# Tuning a minibinder against a Streptomyces acetyltransferase

Our target was an acetyltransferase of the GNAT family, from Streptomyces sp. PsTaAH-137. The site spanned several strands and the loops and helices beside them, mixing hydrophobic patches with charged side chains.

The target sequence: MNCGPNAIRTDTVGTTGLLAVERKESRDVIGYCGLIDTGRGATGEPEIAFELLKRSQRRGYATEASLAVLEWARSSGYERLWATVWDWNTASRRVLAKIGFTETDRKEVDPVRGTTLFVTLRL

The starting binder, 72 residues long: DDEADLSDPQARKDYKDIQKGLKKLIAYLQKRQAKAGASGNPSAMIPTWDEHIAALKKVGVKDEHLDEFPPQ

Structure prediction before any mutation:
């Protein structure tokens, strides 16, 4: 039984690409979520990317949207996803960990802006 | 919290402006993704930090609202 939260419209999940994240009750768009192929992983291993308005974070929305995308990816035959995230972006890191991503040894250092972490999830 | 303060007319106006900017940003990112895929340059799908800020300003997000759009 799928007993997940029910605040985000998920009926448009059915393709790769960034999709608007819309709340059902208030009917407002609060961010985006989707799969993109950045070329940084192996062929067929796209990245999940999401961003919510700061005021809409920490309410489970990114988790709900991301889980819907993960389910579509699993049913579509993807075997691995990646994500990249700044080491200081603790909100996004929490979402990624909660939905099952694990850190890898791959990092990219920007001396001004911080370290980009590469995290991954086998489906 | 945005829910606690939407009775304030200024907060409602700010949120409408932020919403308009967000929708334009999403459209910009979708176009960027399509162009990167078509050109065979997938590394261009994610904007750099400077490109992120420039895109927000280009779509009309006011400086005082940039904090609503955290960088990737």
């Amino acid at each position: 039984m799928n007993c997940g939260p029910n605040a985000i419209r998920t009926d448009t999940v059915g393709t790769t690409g960034l999709l608007a994240v819309e709340r059902k009750e208030s009917r407002d768009v609060i961010g985006y979520c989707g799969l993109i192929d950045t070329g940084r992983g192996a062929t067929g291993e796209p990245e999940i990317a999401f961003e919510l308005l700061k005021r809409s974070q920490r309410r489970g929305y990114a988790t709900e949207a991301s889980l819907a995308v993960l389910e579509w990816a699993r049913s579509s035959g993807y075997e691995r996803l990646w994500a990249t995230v700044w080491d200081w972006n603790t909100a996004s890191r929490r979402v990624l960990a909660k939905i099952g991503f694990t850190e890898t040894d791959r990092k990219e250092v920007d001396p001004v802006r911080g370290t980009t972490l590469f995290v991954t999830l086998r489906l | 919290d945005d829910e606690a303060d939407l009775s304030d007319p200024q907060a409602r106006k700010d949120y409408k402006d932020i919403q308009k900017g967000l929708k334009k940003l999403i459209a910009y990112l979708q176009k960027r993704q399509a162009k990167a895929g078509a050109s065979g340059n997938p590394s261009a799908m994610i904007p750099t930090w400077d490109e992120h800020i420039a895109a927000l300003k280009k779509v009309g997000v006011k400086d005082e609202h940039l904090d609503e759009f955290p960088p990737q």

The binder's first helix lay across target L18, V29, Y32 and L53, its second met target W86, W88 and R113, and its third reached target K54 and R55. Every structure and outcome here was predicted by computer, and none was measured. At each step, a script made a mutation in the best design so far, which we'll call the parent sequence.

## The edges of the interface

We began with S43D, at a loop serine that only grazed target T38. Predicted affinity was essentially unchanged. The aspartate also just brushed T38, so it probably had little to add.

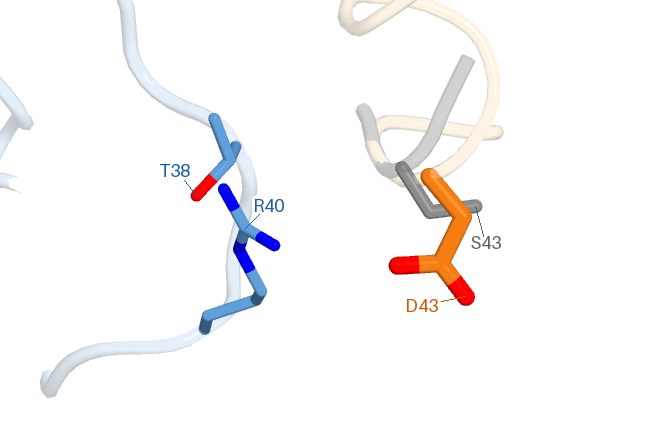
S43D beside target T38 and R40, with the old side chain in gray, the new one in orange and target residues in blue. Here and below, any dashes link polar atoms that lie close in one sampled model; a bond that most other predictions lack is treated as absent in the text.

Next came E3M, near the binder's N-terminus, where the glutamate formed salt bridges with target R23 and R59. The variant ranked level with the parent sequence. Methionine found no lasting partner, which suggested that those bridges were worth little, as is common for ion pairs exposed to water.

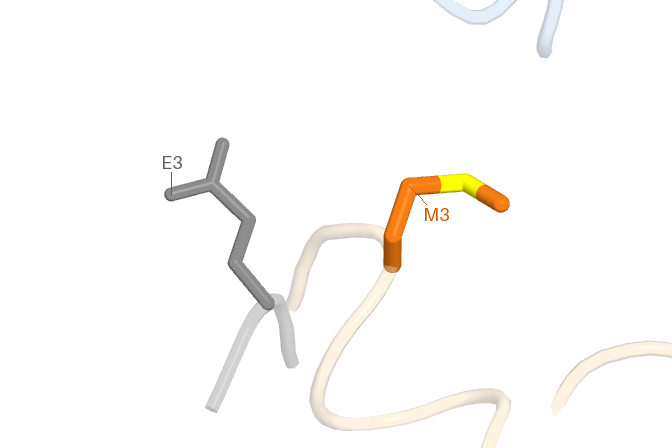
E3M, with the old binder overlaid on the new pose and no target residue near enough to draw.

E64K reversed a charge in the third helix, at a position with no stable target contact. Predicted binding held steady. The lysine stayed clear of the target too, and although binder E3 gained packing against target R59, that apparently mattered little.

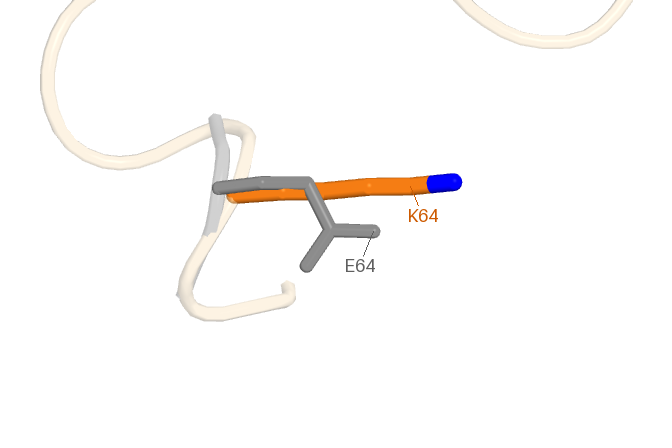
E64K, with no target residue close enough to appear.

## The first helix and the following loop

Q19R replaced a glutamine that hydrogen-bonded to the backbone of target V29. The ranking hardly moved. Arginine leaned on target D28 instead, perhaps trading one modest interaction for another.

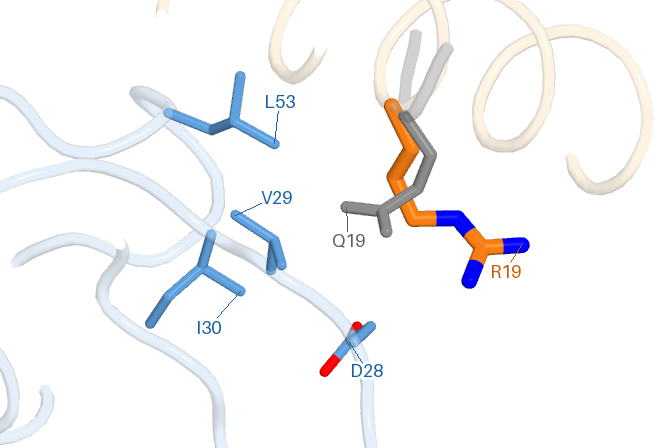
Q19R with target D28, V29, I30 and L53.

In the loop after that helix, M45K changed a methionine that rested against target D37. This variant was predicted to bind far more weakly. You might have expected lysine to pair with the aspartate, but no reliable binding arrangement emerged, so there were no contacts to explain the drop. Possibly the loop needed a nonpolar side chain here to settle on the target.

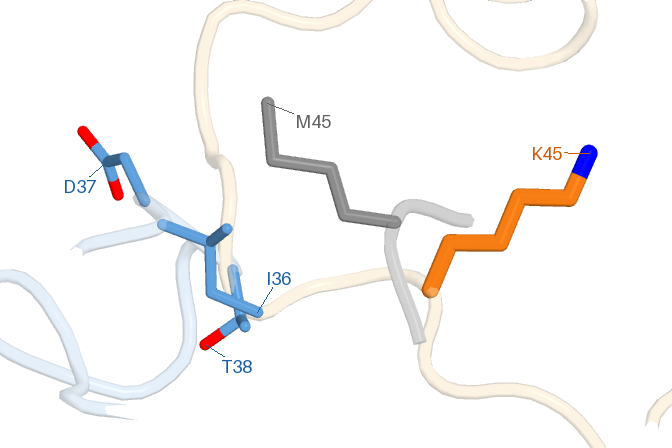
M45K, with the variant overlaid on the earlier design's pose, near target I36, D37 and T38.

Back in the first helix, Y15F removed the hydroxyl from a tyrosine that hydrogen-bonded to target D28 and lay against target R55. Predicted affinity stayed about the same. Phenylalanine simply packed against D28, while binder Q33 exchanged its contact with target G17 and its bond to target L18's backbone for packing on L18. The hydroxyl seemed dispensable.

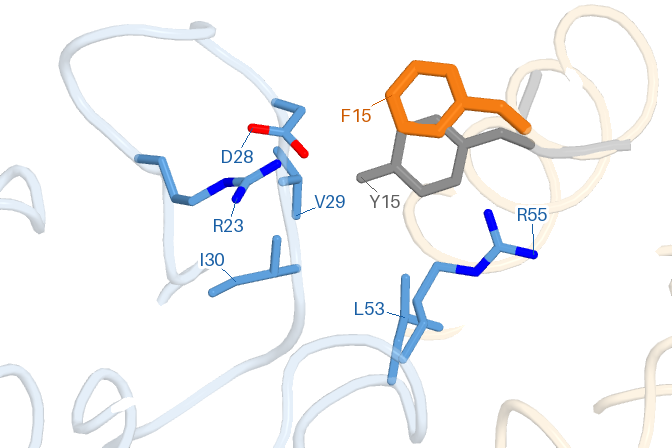
Y15F among target R23, D28, V29, I30, L53 and R55.

## The two ends of the chain

Still working from the starting design, we came to P70V. This proline in the C-terminal tail only skimmed target E51, L52, K54 and Q57. The variant outperformed the start in silico and became the parent sequence. Valine packed against target K54 and W88. Elsewhere, binder H52 gained a hydrogen bond to target E51, and binder Q72 reached target V85 and N89. Proline restricts the backbone, so replacing it may have helped the tail lie along the target.

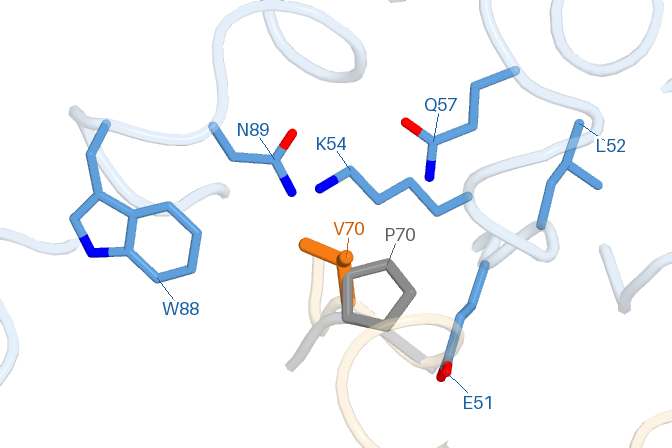
P70V with target E51, L52, K54, Q57, W88 and N89.

With V70 carried forward, A4D altered an alanine near the N-terminus that made no persistent target contact. The two designs ranked alike. Aspartate found no partner either, which probably explained the tie, despite new packing between binder Q72 and target A49.

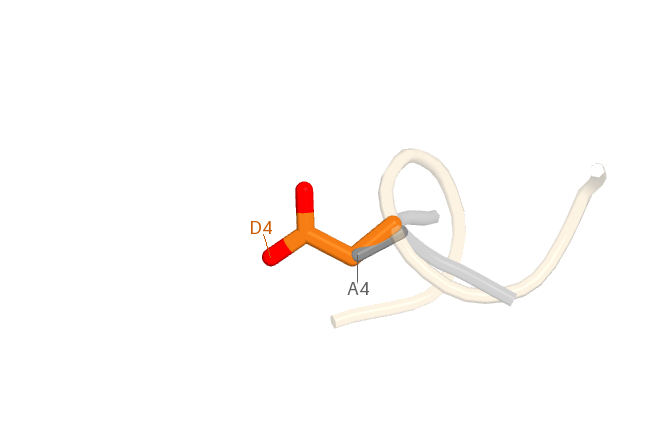
A4D, with no target residue within drawing range.

E3R reversed the charge next door, where the glutamate now packed against target R23 and formed a salt bridge with it. Predicted affinity showed no real change. Arginine made only glancing contact with target R23, E25 and S26. Binder D2 may have compensated, bridging to R23 and hydrogen-bonding to target S56.

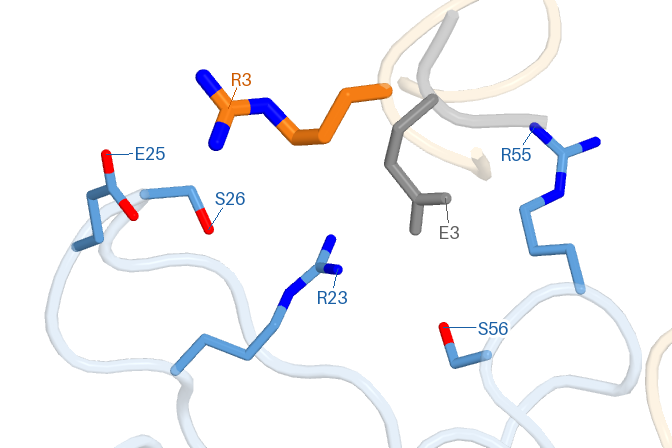
E3R near target R23, E25, S26, R55 and S56.

E3T put a small, neutral side chain in place of that same partner of target R23. Again, the ranking held. Threonine scarcely reached R23, binder D2 apparently took over the salt bridge, and binder Q72 picked up target A49.

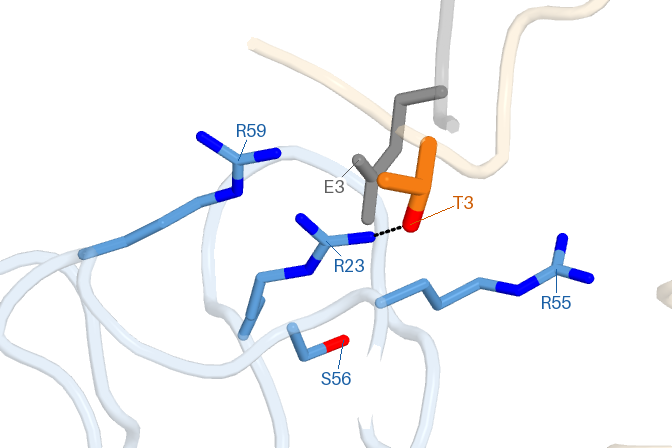
E3T near target R23, R55, S56 and R59.

Then E3K swapped the glutamate on target R23 for lysine. It was predicted to bind about as tightly as the parent sequence. Lysine kept no regular contact, while binder D2 again paired with R23 and binder Q72 met target A49. Since methionine, arginine, threonine and lysine were all tolerated, position 3 probably contributed little.

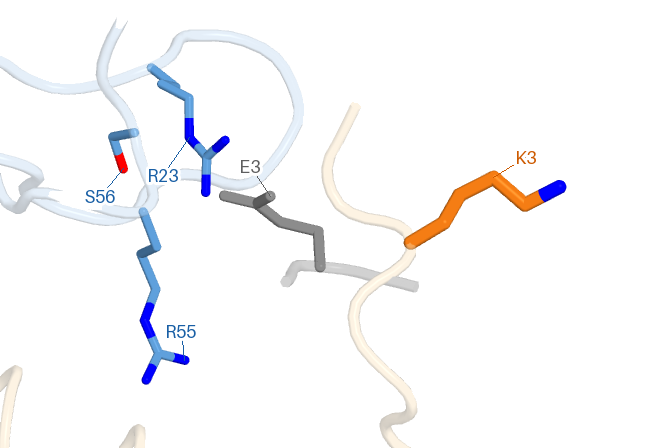
E3K near target R23, R55 and S56.

## The helices against the target

L29A shortened a first-helix leucine that nestled against target L18 and Y32. Predicted affinity fell. Alanine hardly reached L18, and the hydrogen bond from binder H52 to target E51 disappeared as well. The likely reason was that a methyl group could not cover this hydrophobic patch as leucine had.

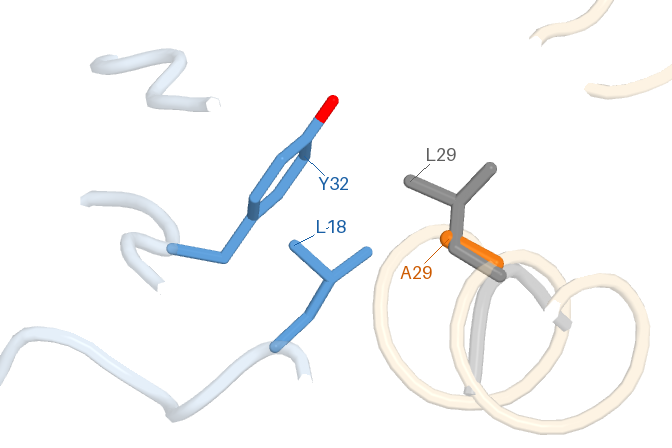
L29A facing target L18 and Y32.

In the third helix, E68V replaced a glutamate that shared a backbone-to-backbone hydrogen bond with target K54. Its side chain also bonded to the backbones of target K54 and R55, packed against R55 and formed a salt bridge with it. The variant ranked lower. Valine kept only the bond between backbones, presumably because it had no carboxylate to accept hydrogen bonds or pair with arginine. New packing of binder Q33 on target L18 and binder Q72 on target A49 did not make up the difference.

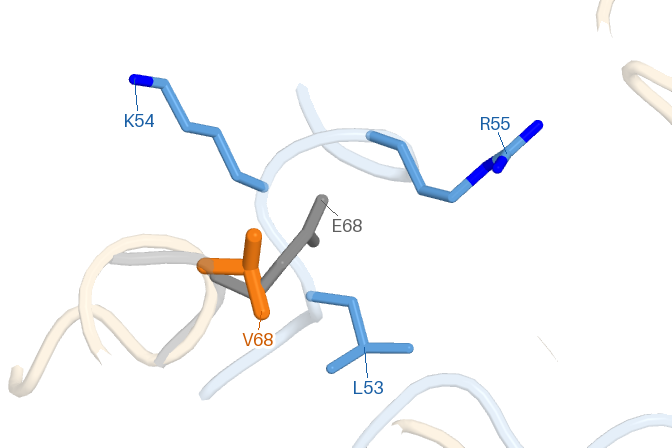
E68V beside target L53, K54 and R55.

The next step, H52R, changed the second-helix histidine that hydrogen-bonded to target E51. Predicted affinity rose, and this design, carrying P70V + H52R, became the parent sequence. Arginine formed a salt bridge with E51, and its length and dependable positive charge plausibly suited that carboxylate better. Other contacts moved too: binder P71 gained target W86 and W88, binder P42 replaced binder M45 on target D37, and binder Q33 and I46 left target I36.

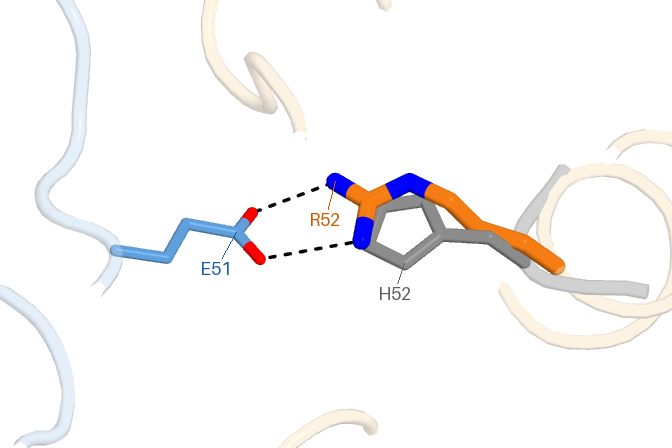
H52R opposite target E51.

## The third helix and the interface loops

From that parent sequence, E68Y put an aromatic ring where the glutamate held its hydrogen bonds to target K54 and R55 and its salt bridge to R55. It underperformed in silico by a wide margin. Tyrosine preserved the backbone pairing with K54 and packed against R55 but, like valine, lost the side-chain hydrogen bonds and the salt bridge. Packing apparently could not stand in for the carboxylate.

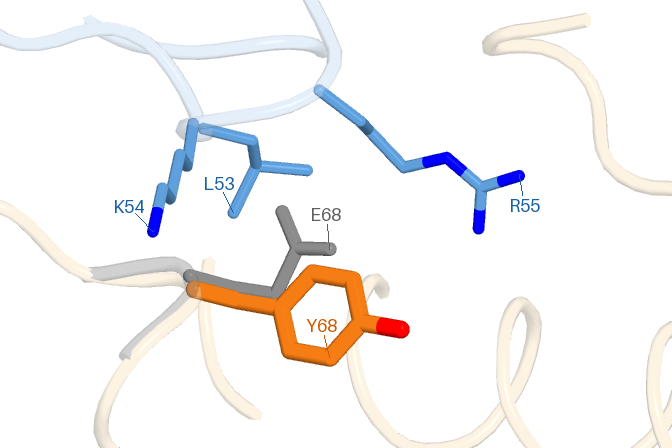
E68Y beside target L53, K54 and R55.

One residue along, F69N exchanged a tail phenylalanine that sat against target L53 for a small amide. The variant ranked far lower. Asparagine left L53 and only brushed target E51, W86 and N89, and the binder shifted. Its W49 lost target W86 and W88, and its D50 lost the salt bridge to target R113, though its Q33 gained contacts with target G17, L18 and L35. The phenyl ring probably served as a hydrophobic anchor that also kept the second helix in place.

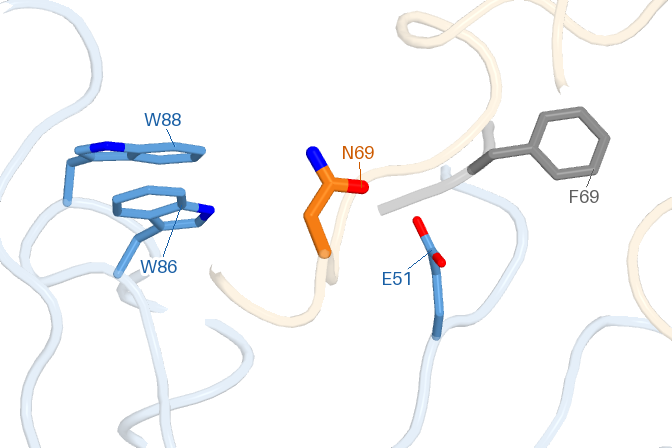
F69N, with the old binder overlaid on the new pose, near target E51, W86 and W88.

In the loop after the first helix, P42K replaced a proline lying against target D37, T38 and G39. Predicted affinity was much the same, so the parent sequence stood. Lysine kept that packing and added a salt bridge to D37. However, among other rearrangements, binder S43 lost its backbone bond to target T38 and binder M45 moved from target I36 to T38, so gains and losses may have cancelled.

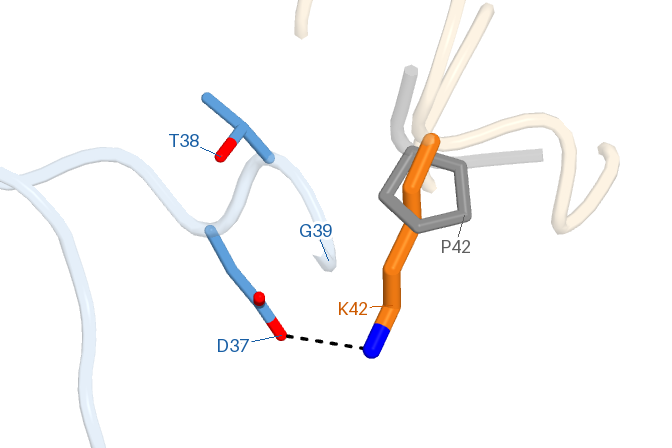
P42K against target D37, T38 and G39.

## The whole interface

The best design carried P70V + H52R. It ranked far higher than the start, and its interface was modelled with confidence.

Its sequence: DDEADLSDPQARKDYKDIQKGLKKLIAYLQKRQAKAGASGNPSAMIPTWDERIAALKKVGVKDEHLDEFVPQ

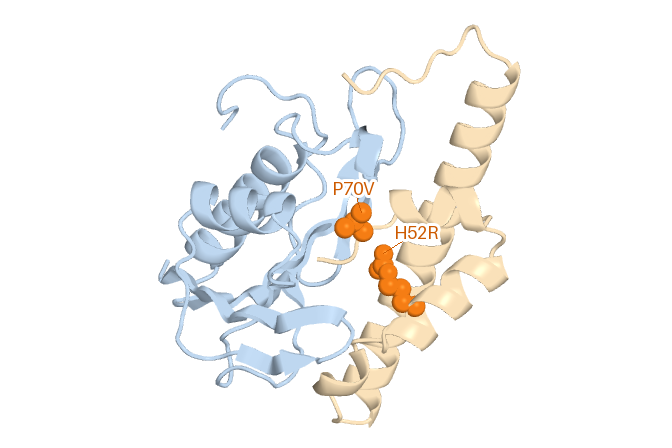
The final complex, with the target in pale blue, the binder in pale orange and the side chains changed by P70V + H52R as orange spheres.

So what did this target want from a binder? The predictions favored a hydrophobic face on the first helix, where binder L29 covered target L18 and Y32. Binder I18, L22 and I26 continued that face, and binder W49 and D50 met the target around R113, although none of those four was mutated.

Toward the C-terminus, the predictions favored arginine at binder position 52 opposite target E51, glutamate at 68 for target K54 and R55, a large hydrophobic ring at 69 on target L53, and valine over proline at 70, with the tail running along target W86, W88 and N89.

The mutations tried at binder positions 3, 4, 15, 19, 42, 43 and 64 made little predicted difference. The changes to avoid, by these predictions, were trimming binder L29 to alanine, putting lysine at 45, removing the carboxylate at 68, and making 69 small and polar.